Q: The site on YoeB, a putative bacterial mRNA interferase, combines nonpolar helical side chains with a strand's polar backbone and scattered charges. How does a minibinder cover the greasy parts while satisfying the polar groups it takes out of water?

The target sequence is: MSYHLEFSDQTKIDIAFHKKAGDKAILKKLNSLLEELSEHPRTGTGQIEILKYYAEETFSRRINREHRLIYRIREETVQVLVLSAYGHY

The starting binder, 90 residues long, is: MSELEKLKAILKKRQRKKLKRVHKILKFEVKNAPKKYKQAYKEVYEMAKEALKKDLNYDDFNKSFMKIIRAKNRIDIKLLLNGKPEELNQ

Predicted complex (target, then binder):
Amino acid sequence: MSYHLEFSDQTKIDIAFHKKAGDKAILKKLNSLLEELSEHPRTGTGQIEILKYYAEETFSRRINREHRLIYRIREETVQVLVLSAYGHY
Amino acid sequence: MSELEKLKAILKKRQRKKLKRVHKILKFEVKNAPKKYKQAYKEVYEMAKEALKKDLNYDDFNKSFMKIIRAKNRIDIKLLLNGKPEELNQ
């Protein structure tokens, strides 16, 4: 099942930062994670965690030591909302 | 009508509404995406347009819908990660 990916404005800013920093490893990992999210957003790489302090179920995947990919799954509309891709605080 | 056929009708209606929204987004992307991505978006736009014109049953519509979404996601990911700086210099 393929989920429609949507990217927040914050995610676009975060990815622009990684591109400007020239971090090819982060961009390669992001490509892999985003492809996984589009096909199986609840399983895969990145030590998936469910973040409980949000009002809505929110997921975190590890990009590297410093950075996390934060996203939500909308099963009703078969979408994944990517919320951020920088930091972990 | 079976419970399954009732569910399929509901799902098809929701998917069709979603594809109409995606089709509008694709129309915008064909016009406004960076030049190197316009043709790829145009191909997916035509797939969406064709699927919306046909009166497909649920199973066939669902296959087309997923193919279109997967194709659009692939372009979106490429643009997001590799677009800009567009100064790949000459």

A: Mainly with its third helix, which lies against the target's N-terminal stretch and neighboring helices, while its first helix reaches target H4 and T77. Each round compares a mutation in the binder with the parent sequence, meaning the best design so far. All structures and binding effects here are computed, and confirming them would take experiments.

Q: Binder N82, at the end of helix 3, only grazes target K19. What does N82F do?

A: It is expected to enhance affinity, and it joins the parent sequence. The ring rests on target N31, and binder L81 gains contact with target L34. A larger nonpolar side chain probably covers surface that asparagine leaves open.

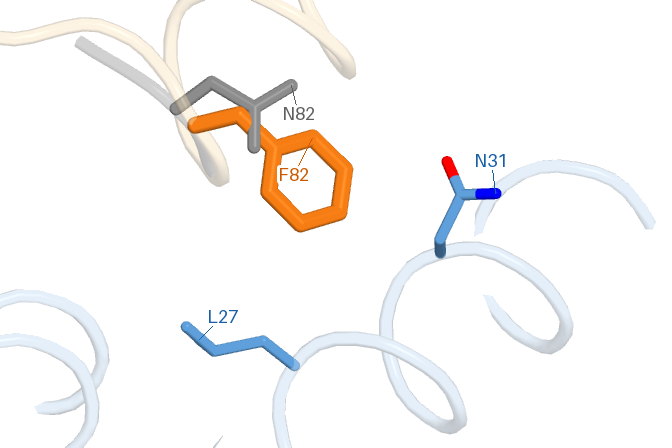
N82F beside target L27 and N31, with the old side chain gray, the new one orange and target residues blue. Each close-up shows one of several predicted models, with close polar atoms joined by dashes; the text goes by what most predictions agree on, which may be fewer bonds.

Q: Binder K72, also in helix 3, brushes target H4. What about K72A?

A: Predicted affinity falls, so lysine stays. Alanine makes no lasting contact with the target, though losing so faint a touch does not readily explain the drop.

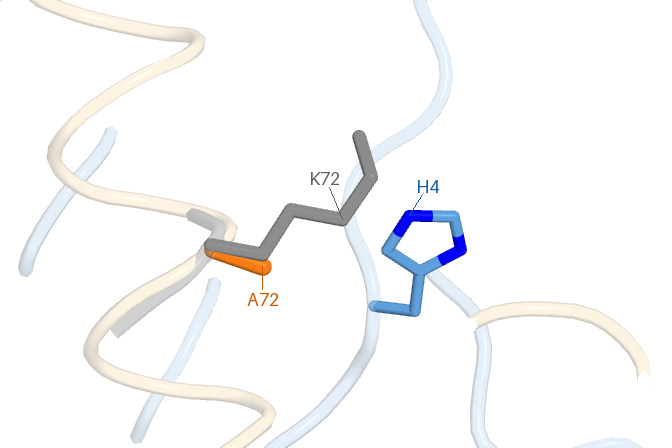
K72A shown with target H4.

Q: Earlier in that helix, M66 lies against target M1. How does M66S fare?

A: It outperforms the parent sequence in silico and is carried forward. The serine's backbone hydrogen-bonds to target S2, although binder R21 loses a salt bridge to target E6 and binder L81 leaves target L34. A shorter side chain may let the helix settle better against the target's N-terminus.

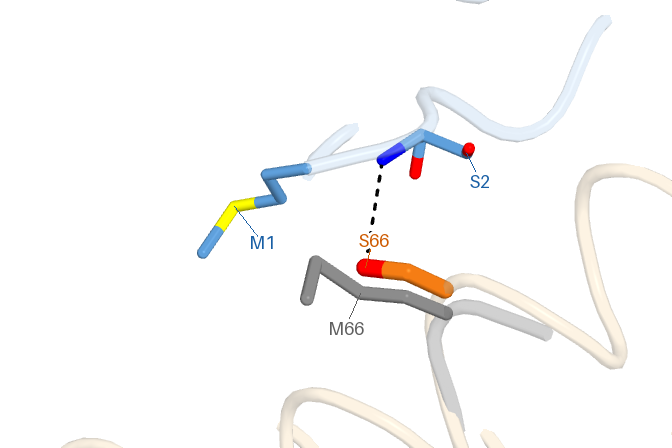
M66S with target M1 and S2.

Q: Binder L81 in helix 3 nestles among target I15, L30 and N31. What happens with L81W?

A: Predicted affinity falls sharply, and leucine is kept. The variant cannot be placed reliably on the target, so its contacts are unknown. Tryptophan's broad, rigid ring is probably too large for this space between the target's helices.

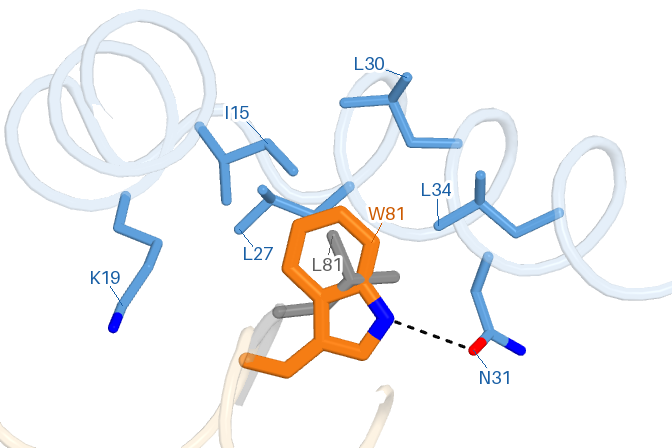
L81W among target residues including I15, L30 and N31.

Q: Its neighbor L80 touches target F7 and I15, and its backbone hydrogen-bonds to target K19. And L80G?

A: That is expected to reduce affinity greatly, so L80 remains. Again no dependable bound arrangement emerges. Glycine removes the nonpolar side chain and tends to loosen helices, and either effect could contribute.

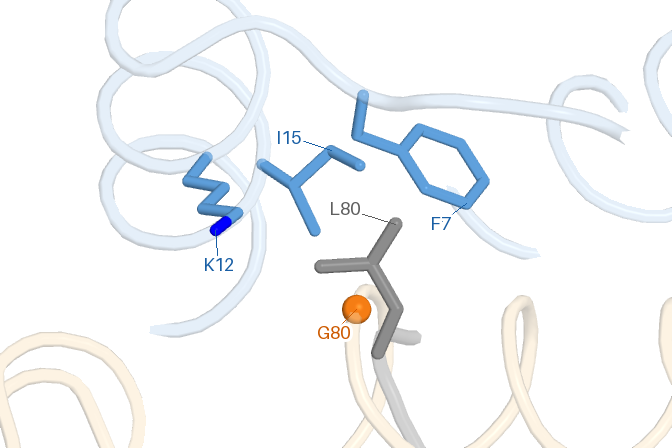
L80G with target F7, K12 and I15.

Q: One turn back, binder I77 contacts target L5, N31, L34 and E35. What comes of I77H?

A: It underperforms by a wide margin in silico and is dropped. There is no trustworthy model of this complex, but a flat, polar imidazole is plausibly a poor substitute for branched hydrocarbon against two target leucines.

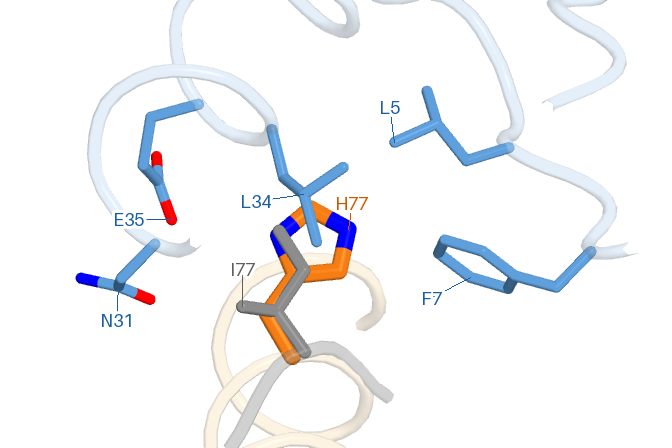
I77H with target L5, F7, N31, L34 and E35.

Q: Binder I69 in helix 3 lies along target S2, Y3 and H4. How does I69V compare?

A: Predicted affinity is about the same, and the parent sequence stands. Valine reaches the same residues, suggesting that isoleucine's extra carbon is dispensable. Binder R21 regains its salt bridge to target E6 and binder K72 hydrogen-bonds to target H4, without evident benefit.

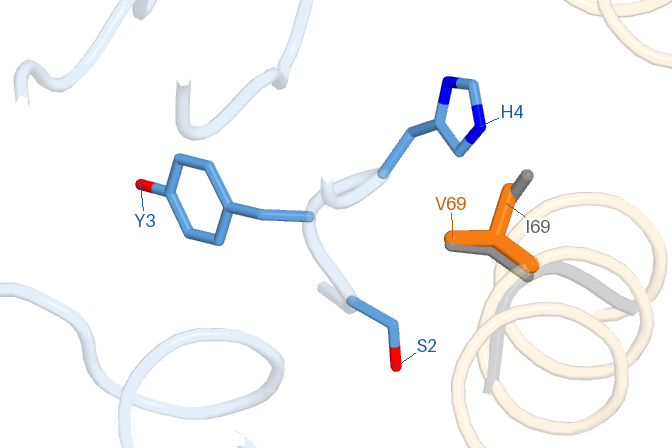
I69V alongside target S2, Y3 and H4.

Q: In helix 1, binder K18 leans on target H4 and Q79, hydrogen-bonds to that histidine and forms a salt bridge with target E6. What does K18T do?

A: Predicted affinity rises substantially, and K18T enters the parent sequence. Threonine trades those contacts for a hydrogen bond to the backbone of target T77. Binder R14, Q15 and R21 now engage target E76, M1 and E6, respectively, while binder N73 and I77 lose packing against target S38 and E35. The short side chain may let helix 1 fit more closely along its length. The T77 bond alone is an unlikely explanation, since lysine makes one too in the starting design.

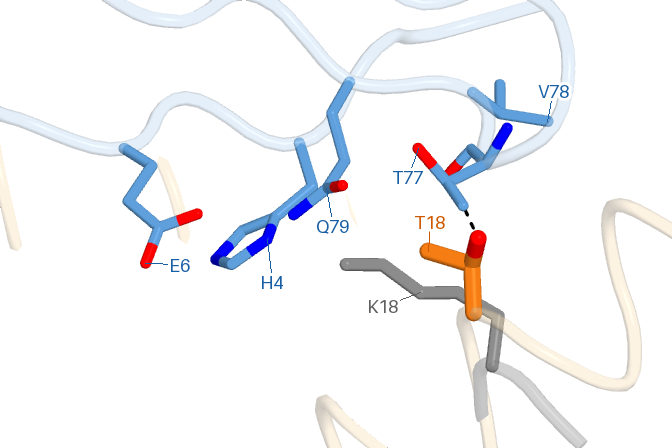
K18T with target H4, E6, T77, V78 and Q79.

Q: So R21, in the same binder helix, now pairs with target E6. What about R21Y?

A: It performs on a par with the parent sequence in silico and is not adopted. Tyrosine sits against target H4 and E6 and hydrogen-bonds to the glutamate. Either this offsets the lost salt bridge or neither arrangement contributes much.

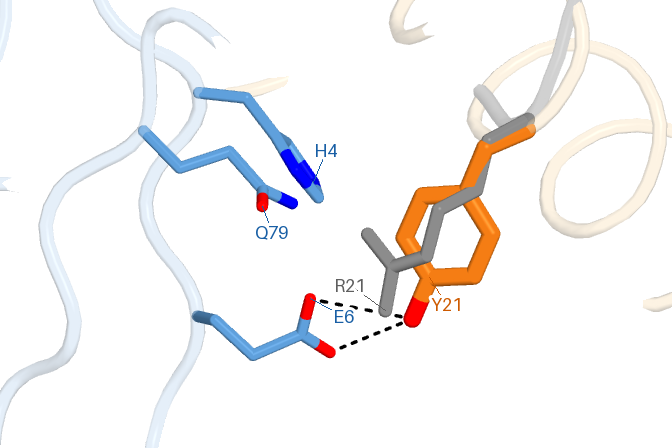
R21Y near target H4, E6 and Q79.

Q: Binder S66 shares hydrogen bonds with target S2. What follows from S66V?

A: Little change in affinity is expected, so serine stays. Valine only skims target S2, and other contacts shift, with binder K17 reaching target T77 and binder Q15 leaving target M1. Since valine does about as well without those bonds, the earlier gain here may come mostly from removing the long methionine.

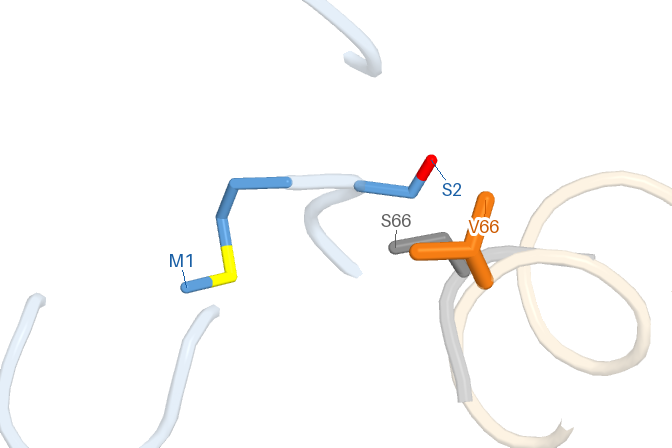
S66V with target M1 and S2.

Q: Next door, binder F65 rests on target V78. How does F65S do?

A: Predicted affinity holds roughly level, leaving the parent sequence as it is. Serine has no persistent target partner, while binder T18 picks up contact with target V78. The ring's contribution seems small or easily replaced.

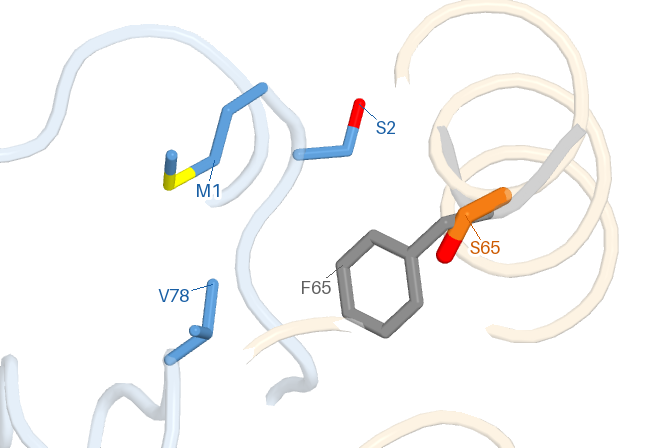
F65S with target M1, S2 and V78.

Q: Binder N73, in helix 3, hydrogen-bonds to the backbone of target Y3 and L5, bonds to target S38 as well, and presses against L5. What about N73F?

A: It underperforms in silico, and asparagine is retained. The ring contacts target L5, L34, E35 and S38 but cannot make those hydrogen bonds. Binder S66 also loses its backbone bond to target S2, and binder I77 loses target L5 and N31. The added bulk probably leaves strand backbone groups unsatisfied and disturbs the neighboring fit.

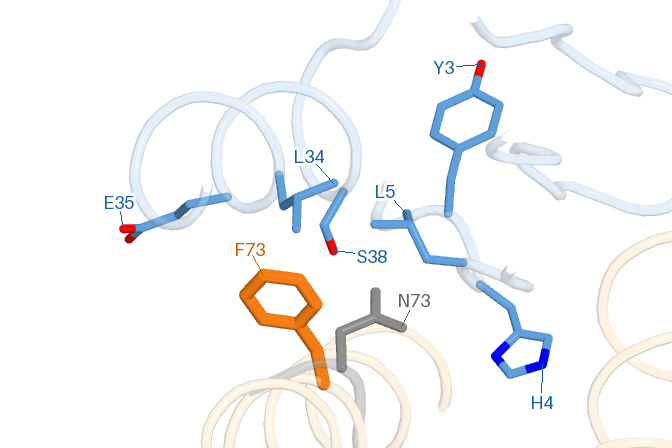
N73F among target Y3, H4, L5, L34, E35 and S38.

Q: Returning to binder F65 and its contact with target V78, what does F65Y give?

A: Essentially unchanged predicted affinity, so it is not taken up. Tyrosine keeps that contact and adds a hydrogen bond to the backbone of target S2, while binder R70 loses its own bond to S2. With serine also tolerated, this position appears permissive.

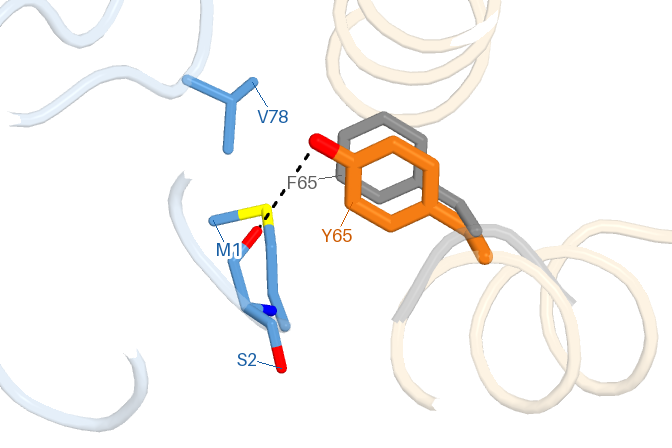
F65Y with target M1, S2 and V78.

Q: And N73Y, replacing the binder asparagine that bonds to target Y3, L5 and S38?

A: It is expected to reduce affinity severely and is set aside. No convincing placement on the target is found. Both aromatic replacements do worse than asparagine, which suggests a need for compact hydrogen-bonding groups. Tyrosine's hydroxyl probably lies too far out to stand in for the amide.

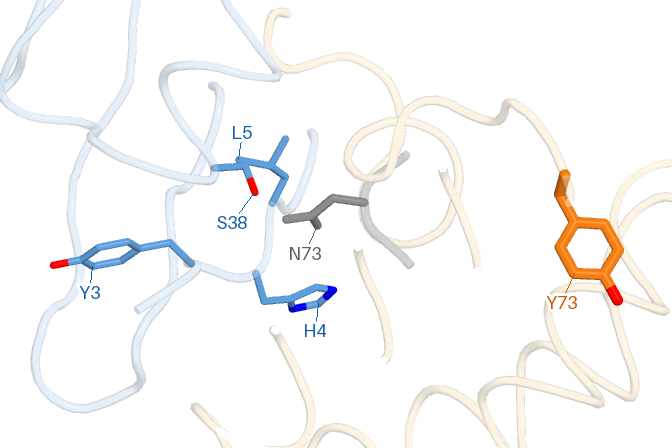
N73Y laid onto the parent sequence's pose, with target Y3, H4, L5 and S38.

Q: What does R21I do at the binder position that forms a salt bridge with target E6?

A: Predicted affinity hardly moves, and arginine stays. Isoleucine makes no sustained target contact, while binder L11 reaches target M1 and binder K72 bonds to target H4. Taken with R21Y, this suggests the salt bridge adds little, as is common when water competes for both charges.

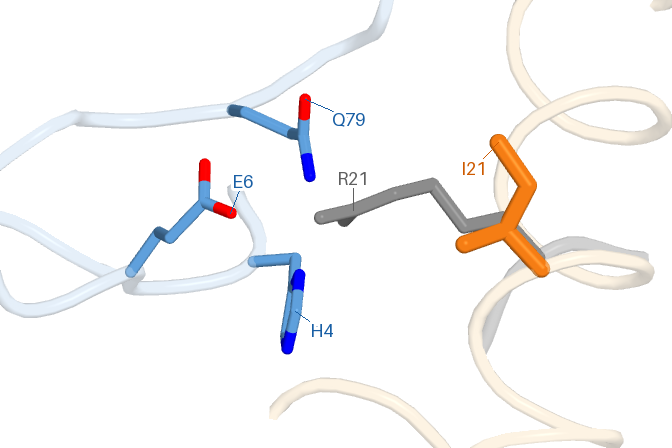
R21I near target H4, E6 and Q79.

Q: Binder L88, in helix 4, has only glancing contact with target K19. How does L88Q fare?

A: It roughly matches the parent sequence in silico and is not kept. Glutamine hydrogen-bonds to target K19, and binder T18 and L80 add packing on target T77 and K12, respectively. A bond at the rim may merely replace bonds to water.

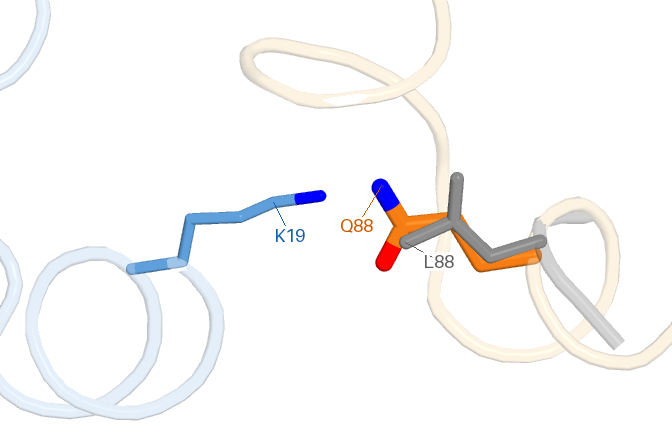
L88Q beside target K19.

Q: Which design ranks highest overall?

A: K18T+M66S+N82F, which far outperforms the starting binder in silico and has a confidently modelled interface.

Its sequence is: MSELEKLKAILKKRQRKTLKRVHKILKFEVKNAPKKYKQAYKEVYEMAKEALKKDLNYDDFNKSFSKIIRAKNRIDIKLLLFGKPEELNQ

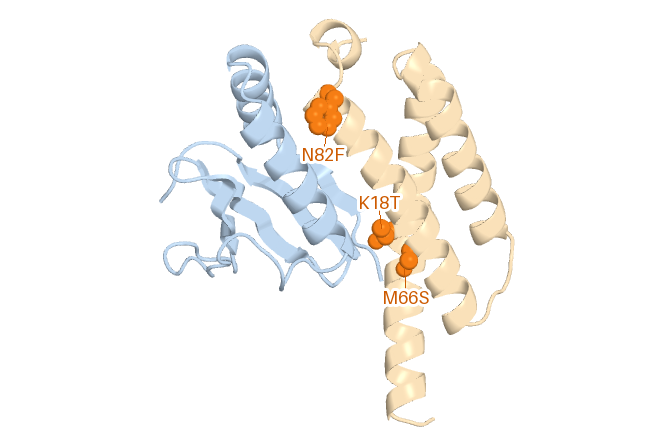
The whole complex, with the target pale blue, the binder pale orange and the K18T+M66S+N82F side chains as orange spheres.

Q: What does this target want from a binder, then?

A: The predictions favor a helix presenting medium-sized aliphatic side chains at binder positions 77, 80 and 81 to the patch formed by target L5, F7, I15, L30 and L34. Beside them, they favor asparagine at 73 to pair with the backbone of target Y3 and L5.

Around that core, the preferred binder residues are phenylalanine at 82, something short such as serine or valine at 66, and especially threonine over lysine at 18. Lysine is favored over alanine at 72, for unclear reasons. Binder positions 21, 65, 69 and 88 tolerate the replacements tried, and new hydrogen bonds there bring no clear predicted gain.

The predictions argue against aromatic rings at 73, histidine at 77, glycine at 80 and tryptophan at 81, all places where the size and polarity of a side chain appear to need a close match to the target.